The target is an ester cyclase, or one domain of it, with the sequence: MELIEVAKSWLKAMNEHDIDKMSSLCWKDAVGDEVAEPPPAEGSEQIATSYRELFTAYPDCAAEILNIFSGQNQVLAEVRWAGTNKGDFRGTPATGKFVDIRIAYIFKVDEKKISRITEYYDAATLARQIGLSP

The starting binder is a nanobody of 118 residues: EVQLVESGGGLVQAGGSLRLSCAASGSTLSDFINRWYRQAPGKQRELVASIFSSGTADYVDSVKGRFTISRDNAENTLYLQMNSLKPEDTAVYYCWDVDPSRGGAEYWGQGTQVTVSS

Folding the sequences together gives this model.
């Protein structure tokens, strides 16, 4: 239960677009591993930079927890993530299109702080939704 | 076209309560998320509360335990129950909707003034 509350707090902060609060829930050397976009972010500062860019490009984005459970020192959260691509992102011009995808987050929690966030999503679905592929 | 109309604002003493309503017309409220924002004079508009269409709600820390967001799908209306009001809650309150079926088009109400006197 304590592990799940850390993950829920991080997701709540993400929905508030509160990067400082997100960083405070992570160890300074935490790793952000967006599997579809290597290499991993090394440290809470690189993670924060990534989310700052995301929130600029998707200013309305939010994630709804659909399923959440824990085991050992890890938490899995399956979420519905949605937002509108209103800004340039990762070398792609803004498309104005709405994205509505499923993301699986895996949080590794050590001593009540996050040491790793791994995220999986279907990049082909994202590309179709933002108009980069049929 | 969705139109959002807020009501229920006014002047209230500290410790009092108000219930804000946001009536949607022209289409139904989002199948994703609705939000209340507020803006005090000279400050940026800030998030207050969110509710997903599933009924799950989130609140910023400054209002948690005092405010309750809800929606009534039959009345096509979003609510914000505000209890234990403080002078720092004084702001114009705006409701916000997003329409996933229209490419994420967002809609704002005109705002309703809440003034909390000491």
């Amino acid at each position: 239960m304590e592990l799940i509350e850390v993950a829920k707090s991080w997701l709540k902060a993400m929905n508030e677009h509160d990067i400082d609060k997100m960083s405070s829930l992570c160890w300074k050397d935490a790793v952000g591993d967006e599997v579809a976009e290597p290499p991993p972010a090394e440290g809470s500062e690189q993670i924060a930079t990534s989310y700052r860019e995301l929130f600029t490009a998707y200013p309305d984005c939010a994630a709804e927890i659909l399923n959440i459970f824990s085991g050992q020192n890890q938490v899995l959260a399956e979420v519905r993530w949605a937002g509108t691509n209103k800004g340039d992102f990762r070398g792609t011009p803004a498309t104005g299109k709405f994205v509505d995808i499923r993301i699986a987050y895996i949080f590794k929690v050590d001593e009540k702080k996050i040491s790793r966030i791994t995220e999986y999503y279907d990049a082909a679905t994202l590309a179709r939704q933002i108009g980069l592929s049929p | 076209e969705v139109q959002l109309v807020e009501s229920g604002g006014g002047l209230v003493q500290a410790g009092g309560s108000l219930r804000l309503s946001c009536a949607a017309s022209g289409s139904t409220l989002s199948d994703f998320i609705n939000r209340w924002y507020r803006q005090a004079p000279g400050k940026q508009r800030e998030l207050v509360a969110s509710i997903f269409s599933s009924g799950t709600a989130d609140y910023v820390d400054s209002v948690k335990g005092r405010f309750t967001i809800s929606r009534d799908n039959a009345e096509n209306t979003l609510y914000l129950q505000m209890n234990s009001l403080k002078p720092e809650d004084t702001a114009v309150y705006y409701c916000w909707d997003v329409d996933p079926s229209r490419g994420g088009a967002e809609y704002w109400g005109q705002g309703t003034q809440v003034t909390v006197s000491s």

The site spans a helix of the target (Lys12, Asn15, Glu16), strands (Ala62 to Glu64, Arg80, Ala82, Thr84, Gly96, Phe98) and loops (Asp60, Cys61, Lys86). At the start, the binder's Phe32 in CDR1 and Phe52 in CDR2 lie on the strands, and Pro100 in CDR3 rests against the target's Phe98. Hydrogen bonds and salt bridges surround these contacts. Both chains are numbered sequentially, not by an antibody scheme. All structures and binding effects described here are predicted by computation, and none has been measured.

## Round 1: position 52

With lysine in place of the binder's Phe52, computed binding goes down sharply. The phenyl ring covers the target's Ala62, Ala63 and Glu64, whereas the lysine variant cannot be placed reliably. Lysine could in principle pair with Glu64, but a flexible, charged chain is probably a poor cover for this alanine-rich surface.

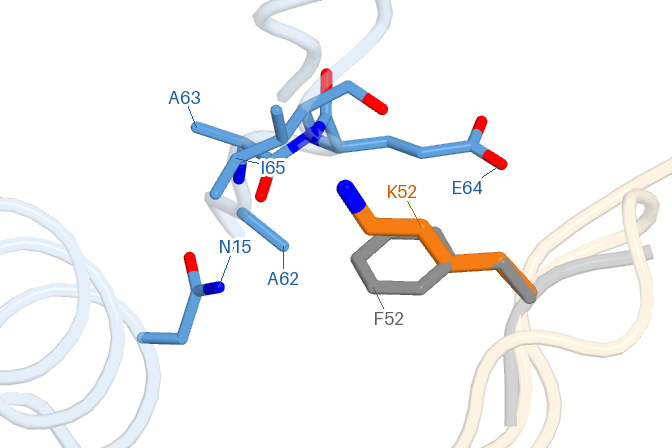
Lysine in place of Phe52, laid onto the earlier pose near the target's Ala62, Ala63 and Glu64, with the old side chain gray, the new one orange and target residues blue. Each close-up shows one of several predicted models, with close polar atoms joined by dashes; only those that persist from model to model count as bonds in the text.

## Round 2: positions 54 and 104

Asparagine in place of Ser54 in CDR2, with glutamate in place of Gly104 in CDR3, is expected to hurt. Ser54 hydrogen-bonds to the target's Glu64, and Gly104 grazes the target's Asp60, Thr84 and Phe98. The variant's position is uncertain. The larger amide may fit Glu64 poorly, or Asp60 may repel the new acid. The starting design remains the best design so far.

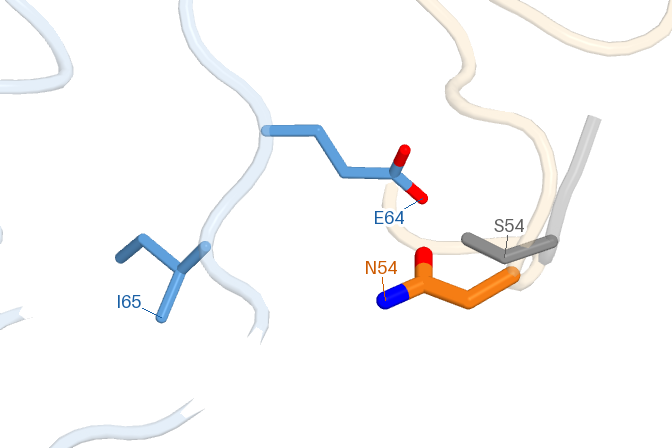
Asparagine in place of Ser54, with the target's Glu64 and Ile65.

## Round 3: positions 58 and 102

Glutamate in place of Asp58 in CDR2 and glycine in place of Arg102 in CDR3 make the nanobody more likely to bind, by the model. Asp58 only brushes the target's Lys12 and Asn15, while glutamate, one carbon longer, hydrogen-bonds to Asn15. Position 102 has no lasting target contact either way.

Elsewhere, the binder's Phe32 trades the target's Arg80 for Phe98, Asp31 loses its salt bridge to Arg80, and Glu106 no longer sits near the like charge of the target's Asp60. The added reach at position 58 is a plausible cause of the gain, though neither replacement is tested alone. Both are carried forward.

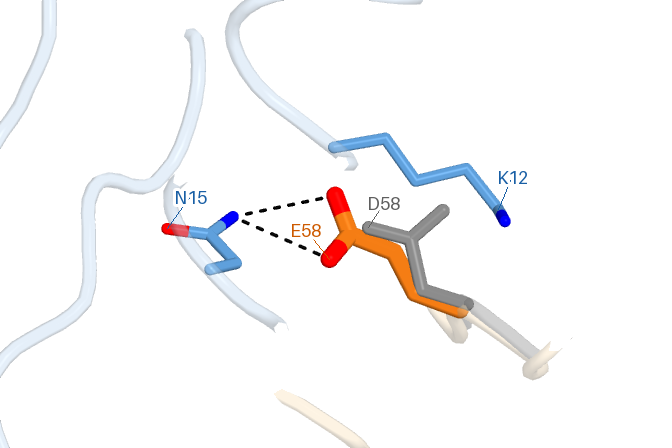
Glutamate in place of Asp58, with the target's Lys12 and Asn15.

## Round 4: position 35

Tyrosine in place of Arg35 in CDR1 is expected to hurt badly. The arginine makes only light contact with the target's Asn15, Asp60, Cys61 and Ala62, yet the tyrosine variant has no dependable pose. A rigid, neutral ring may not fit a space that accepts a flexible cation beside Asp60.

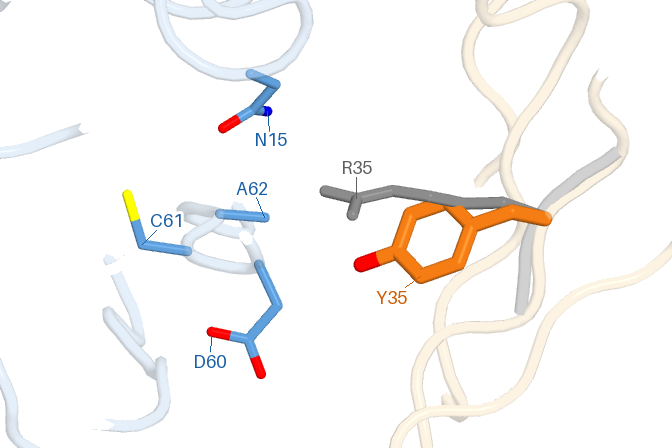
Tyrosine in place of Arg35, laid onto the earlier pose near the target's Asn15, Asp60, Cys61 and Ala62.

## Round 5: positions 54 and 58

Computed binding goes down with glycine in place of Ser54 and serine in place of Glu58. The nanobody adopts a different pose, in which Gly54 bonds to the target's Glu64 through its backbone. Ser58 merely skims the target's Asn15 and Ala62, without the glutamate's hydrogen bond. Shortening both side chains may loosen the hold of CDR2, and neither replacement is kept.

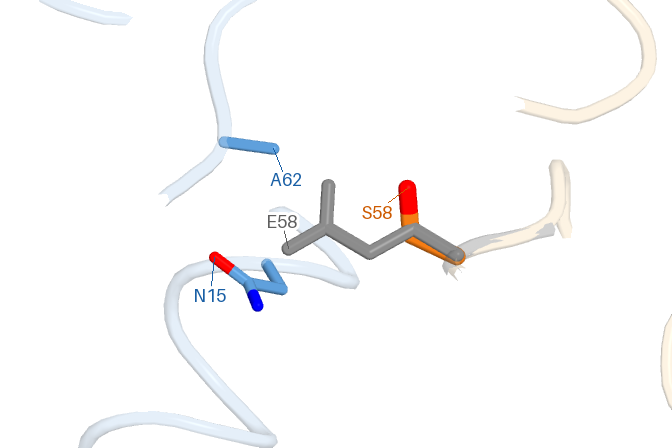
Serine in place of Glu58, with the old binder laid onto the new pose beside the target's Asn15 and Ala62.

## Round 6: positions 58 and 106

Phenylalanine in place of Glu58 and glutamine in place of Glu106 in CDR3 leave the nanobody far less likely to bind, by the model. The original glutamates hydrogen-bond to the target's Asn15 and form a salt bridge with its Lys86, respectively. No convincing complex emerges for the variant. A phenyl ring cannot make that hydrogen bond and a neutral amide cannot make the salt bridge, so either could be responsible.

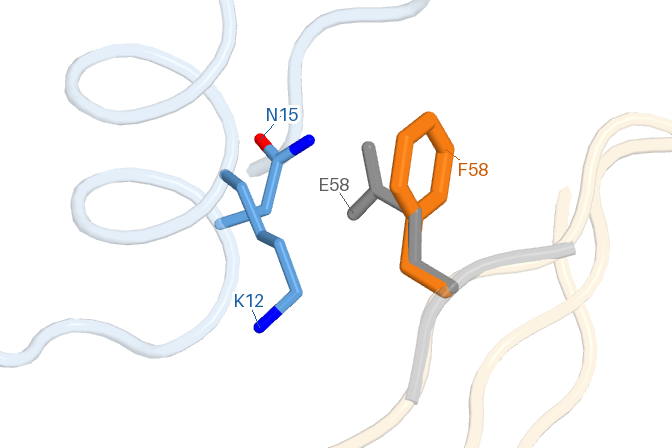
Phenylalanine in place of Glu58, laid onto the earlier pose near the target's Lys12 and Asn15.

## Round 7: positions 58 and 59

With leucine in place of Glu58 and asparagine in place of Tyr59, both in CDR2, computed binding goes down steeply. Leucine lies against the target's Asn15 but cannot hydrogen-bond to it. Asn59 retains the backbone bond to the target's Lys12, and the binder's Arg35 gains a bond to the backbone of Cys61. Nonpolar contact seems a poor exchange for the glutamate's bond, although the asparagine may share the blame.

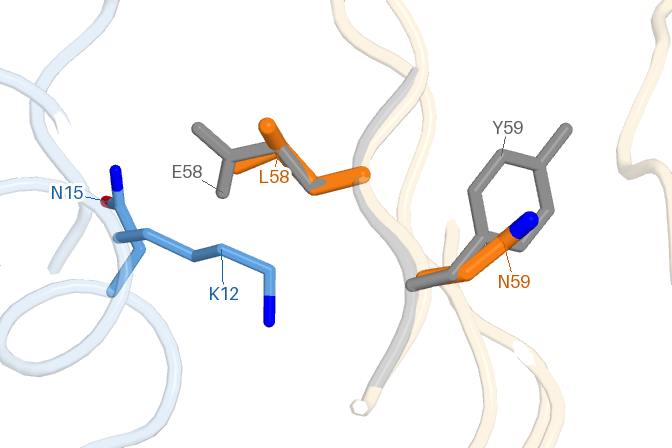
Leucine in place of Glu58 and asparagine in place of Tyr59, with the target's Lys12 and Asn15.

## Round 8: positions 35 and 106

A large drop in computed binding follows from lysine in place of Arg35 and glycine in place of Glu106. The variant has no well-defined pose to compare with the arginine's light contacts or the glutamate's salt bridge to the target's Lys86. Lysine keeps the charge but lacks arginine's flat, hydrogen-bonding head, and glycine may loosen CDR3. The two effects cannot be separated.

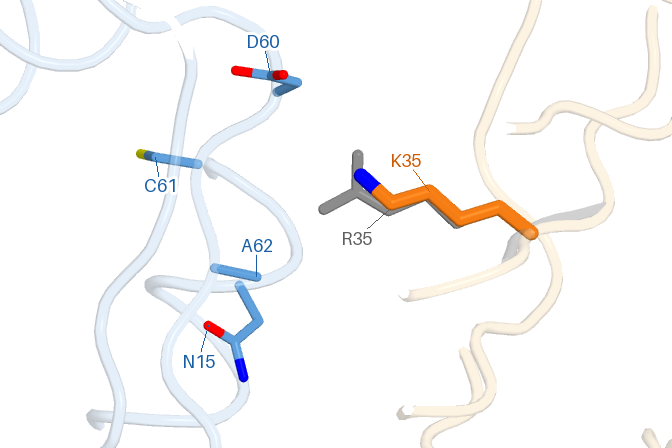
Lysine in place of Arg35, laid onto the earlier pose near the target's Asn15, Asp60, Cys61 and Ala62.

## Round 9: position 59

Glutamate in place of Tyr59 is expected to help. Both residues bond to the target's Lys12 through the backbone, so direct contacts do not explain the gain. Nearby, the binder's Glu58 now leans on Lys12, and Ser54 adds a backbone hydrogen bond to the target's Glu64. CDR2 may be seated slightly differently, or the extra negative charge may attract Lys12 from a distance. This becomes the best design so far.

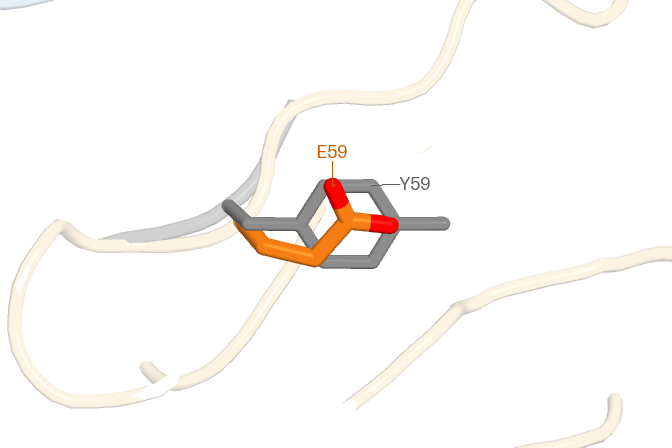
Glutamate in place of Tyr59, with no target residue close enough to be drawn.

## Round 10: positions 52 and 53

By the model, a nanobody with asparagine in place of Phe52 and glycine in place of Ser53 is much less likely to bind. In the best design so far, the ring covers the target's Ala62 to Glu64, and Ser53 hydrogen-bonds to Glu64. The variant lacks both ring and hydroxyl, and its placement is unresolved. Round 1 suggests that losing the ring could be enough.

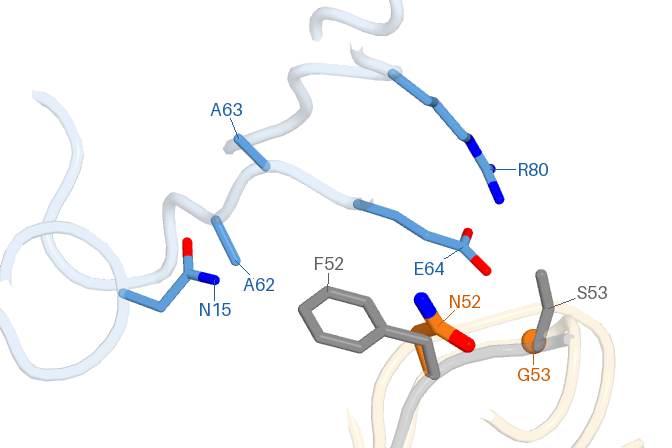
Asparagine in place of Phe52 and glycine in place of Ser53, laid onto the earlier pose near the target's Ala62, Ala63, Glu64 and Arg80.

## Round 11: position 103

Alanine in place of Gly103 in CDR3 sends computed binding down. Glycine lightly touches the target's Thr84, Gly96 and Phe98, and alanine keeps the touches to Thr84 and Gly96 only. So small a difference explains little. The loop may need a backbone shape that glycine adopts more easily.

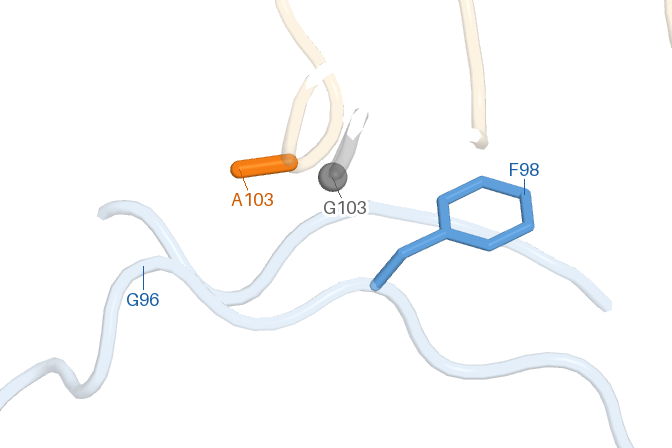
Alanine in place of Gly103, with the target's Gly96 and Phe98.

## Round 12: positions 52 and 54

Glycine in place of both Phe52 and Ser54 is expected to hurt severely. This removes the ring over the target's Ala62 to Glu64 and the serine hydroxyl beside Glu64, and no trustworthy pose remains. Different replacements of Phe52 have now fared alike, which points to a need for its broad nonpolar face.

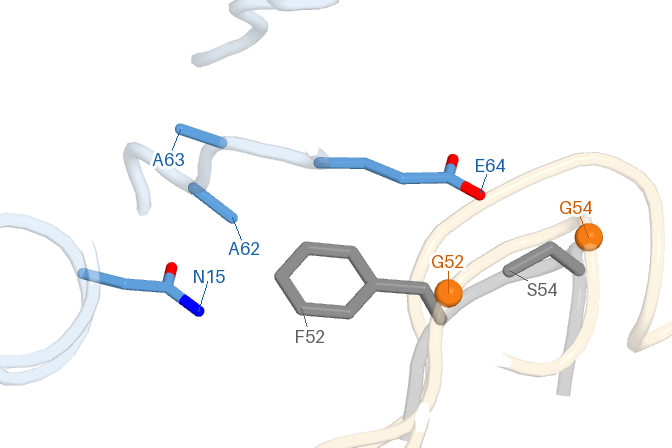
Glycine in place of Phe52 and Ser54, with the target's Asn15, Ala62, Ala63 and Glu64.

## Round 13: positions 53 and 58

With threonine in place of Ser53 and aspartate in place of Glu58, computed binding goes far down. Thr53 loses the hydrogen bond to the target's Glu64 and only grazes Arg80. Asp58 stays against the target's Lys12 and gains a salt bridge to it, but gives up the bond to Asn15 and sits near the like charge of Glu16. The binder's Asp61 also loses its salt bridge to the target's Lys21. The new ion pair apparently cannot offset these changes.

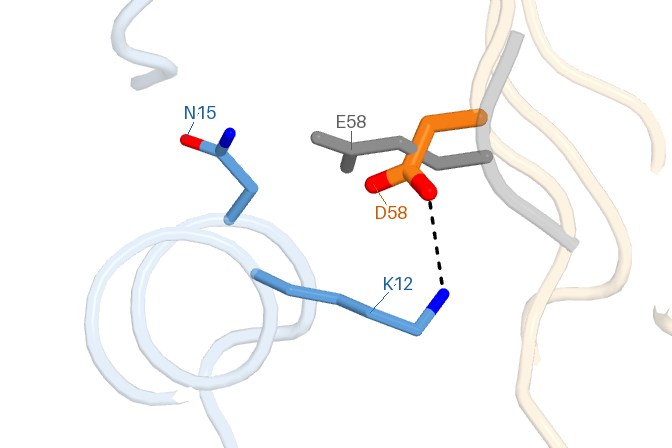
Aspartate in place of Glu58, with the target's Lys12 and Asn15.

## Round 14: positions 32 and 98

Tryptophan in place of Phe32 in CDR1, with isoleucine in place of Val98 in CDR3, raises computed binding. Phe32 contacts the target's Ala82 and Phe98, while the larger indole spreads across Ala62, Ala63, Glu64, Arg80 and Ala82. Val98 hardly reaches the target's Asp60 and Thr84, whereas isoleucine settles against the target's Phe98, taking over the contact that position 32 leaves.

The binder's Arg35 also gains a bond to the backbone of the target's Asp60, although Asp61 loses its bridge to Lys21 and comes near the negatively charged Glu16. Fuller coverage of the strands probably outweighs these costs. The replacements share the credit, and both enter the best design so far.

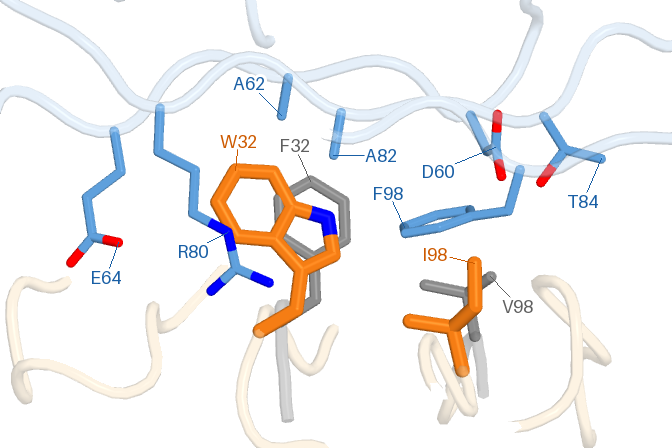
Tryptophan in place of Phe32 and isoleucine in place of Val98, with the target's Asp60, Ala62, Glu64, Arg80, Ala82, Thr84 and Phe98.

## Round 15: positions 56 and 106

Serine in place of Thr56 in CDR2 and glutamine in place of Glu106 leave computed binding about level. Position 56 stays clear of the target. Gln106 forfeits the salt bridge to the target's Lys86 and just brushes Asp60. The binder's Arg35 moves its bond from the backbone of Asp60 to that of Asn15, while Phe52 loses contact with Ala62 and Trp96 with Asp60.

The salt bridge appears dispensable here, which makes Phe58 the likelier cause of the drop in round 6. Neither replacement is kept.

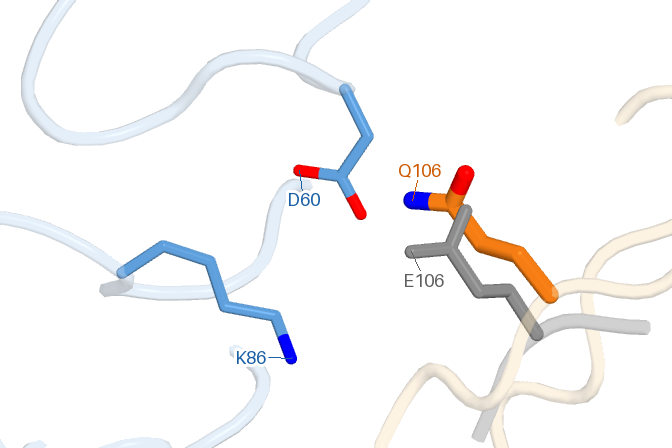
Glutamine in place of Glu106, with the target's Asp60 and Lys86.

## Round 16: position 56

On its own, serine in place of Thr56 is expected neither to help nor to hurt. Neither residue holds a contact with the target. The binder's Arg35 loses its bond to the backbone of the target's Asp60, and Asp61 is no longer close to Glu16, with no evident net effect. Thr56 stays.

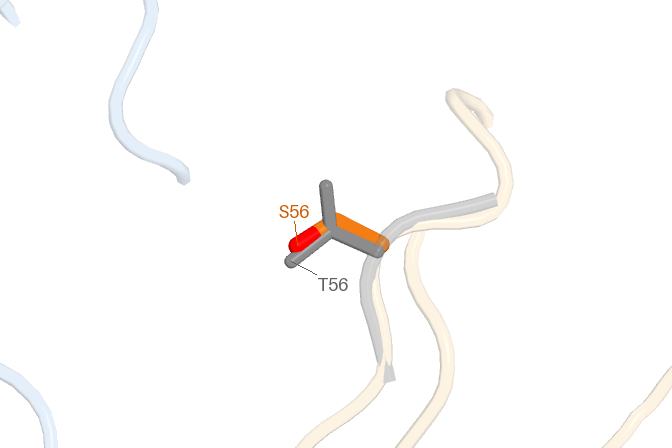
Serine in place of Thr56, with no target residue close enough to be drawn.

## The final design and what the target favors

The best design overall comes from round 14 and carries Trp32, Glu58, Glu59, Ile98 and Gly102. By the model, it is far more likely to bind than the starting nanobody, and its interface is predicted with confidence. Its sequence is: EVQLVESGGGLVQAGGSLRLSCAASGSTLSDWINRWYRQAPGKQRELVASIFSSGTAEEVDSVKGRFTISRDNAENTLYLQMNSLKPEDTAVYYCWDIDPSGGGAEYWGQGTQVTVSS

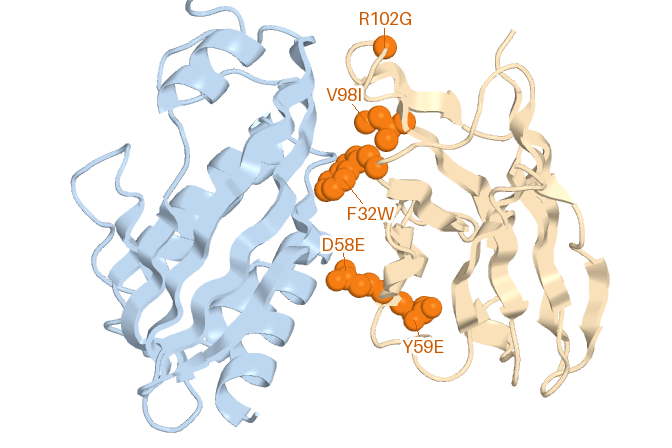
The final complex, with the target pale blue, the binder pale orange and the side chains that differ from the start as orange spheres.

The predictions favor broad nonpolar cover on the target's strands. The binder's Phe52 and Trp32 supply aromatic faces over Ala62 to Glu64, with Trp32 extending to Arg80 and Ala82, while Ile98 and Pro100 meet the target's Phe98.

Around this core, they favor polar side chains of the right length: glutamate at binder position 58 to reach the target's Asn15, small serines at 53 and 54 near Glu64, and arginine at 35 beside Asp60. Glutamate is preferred at 59 and glycine at 103, probably for indirect reasons. Position 56 accepts serine, and the salt bridge from position 106 seems optional.

The predictions argue against charged, polar or tiny residues at 52, tyrosine at 35 and alanine at 103. Shorter or nonpolar residues at 58 are also disfavored, as is changing the serines, although that evidence comes from paired replacements.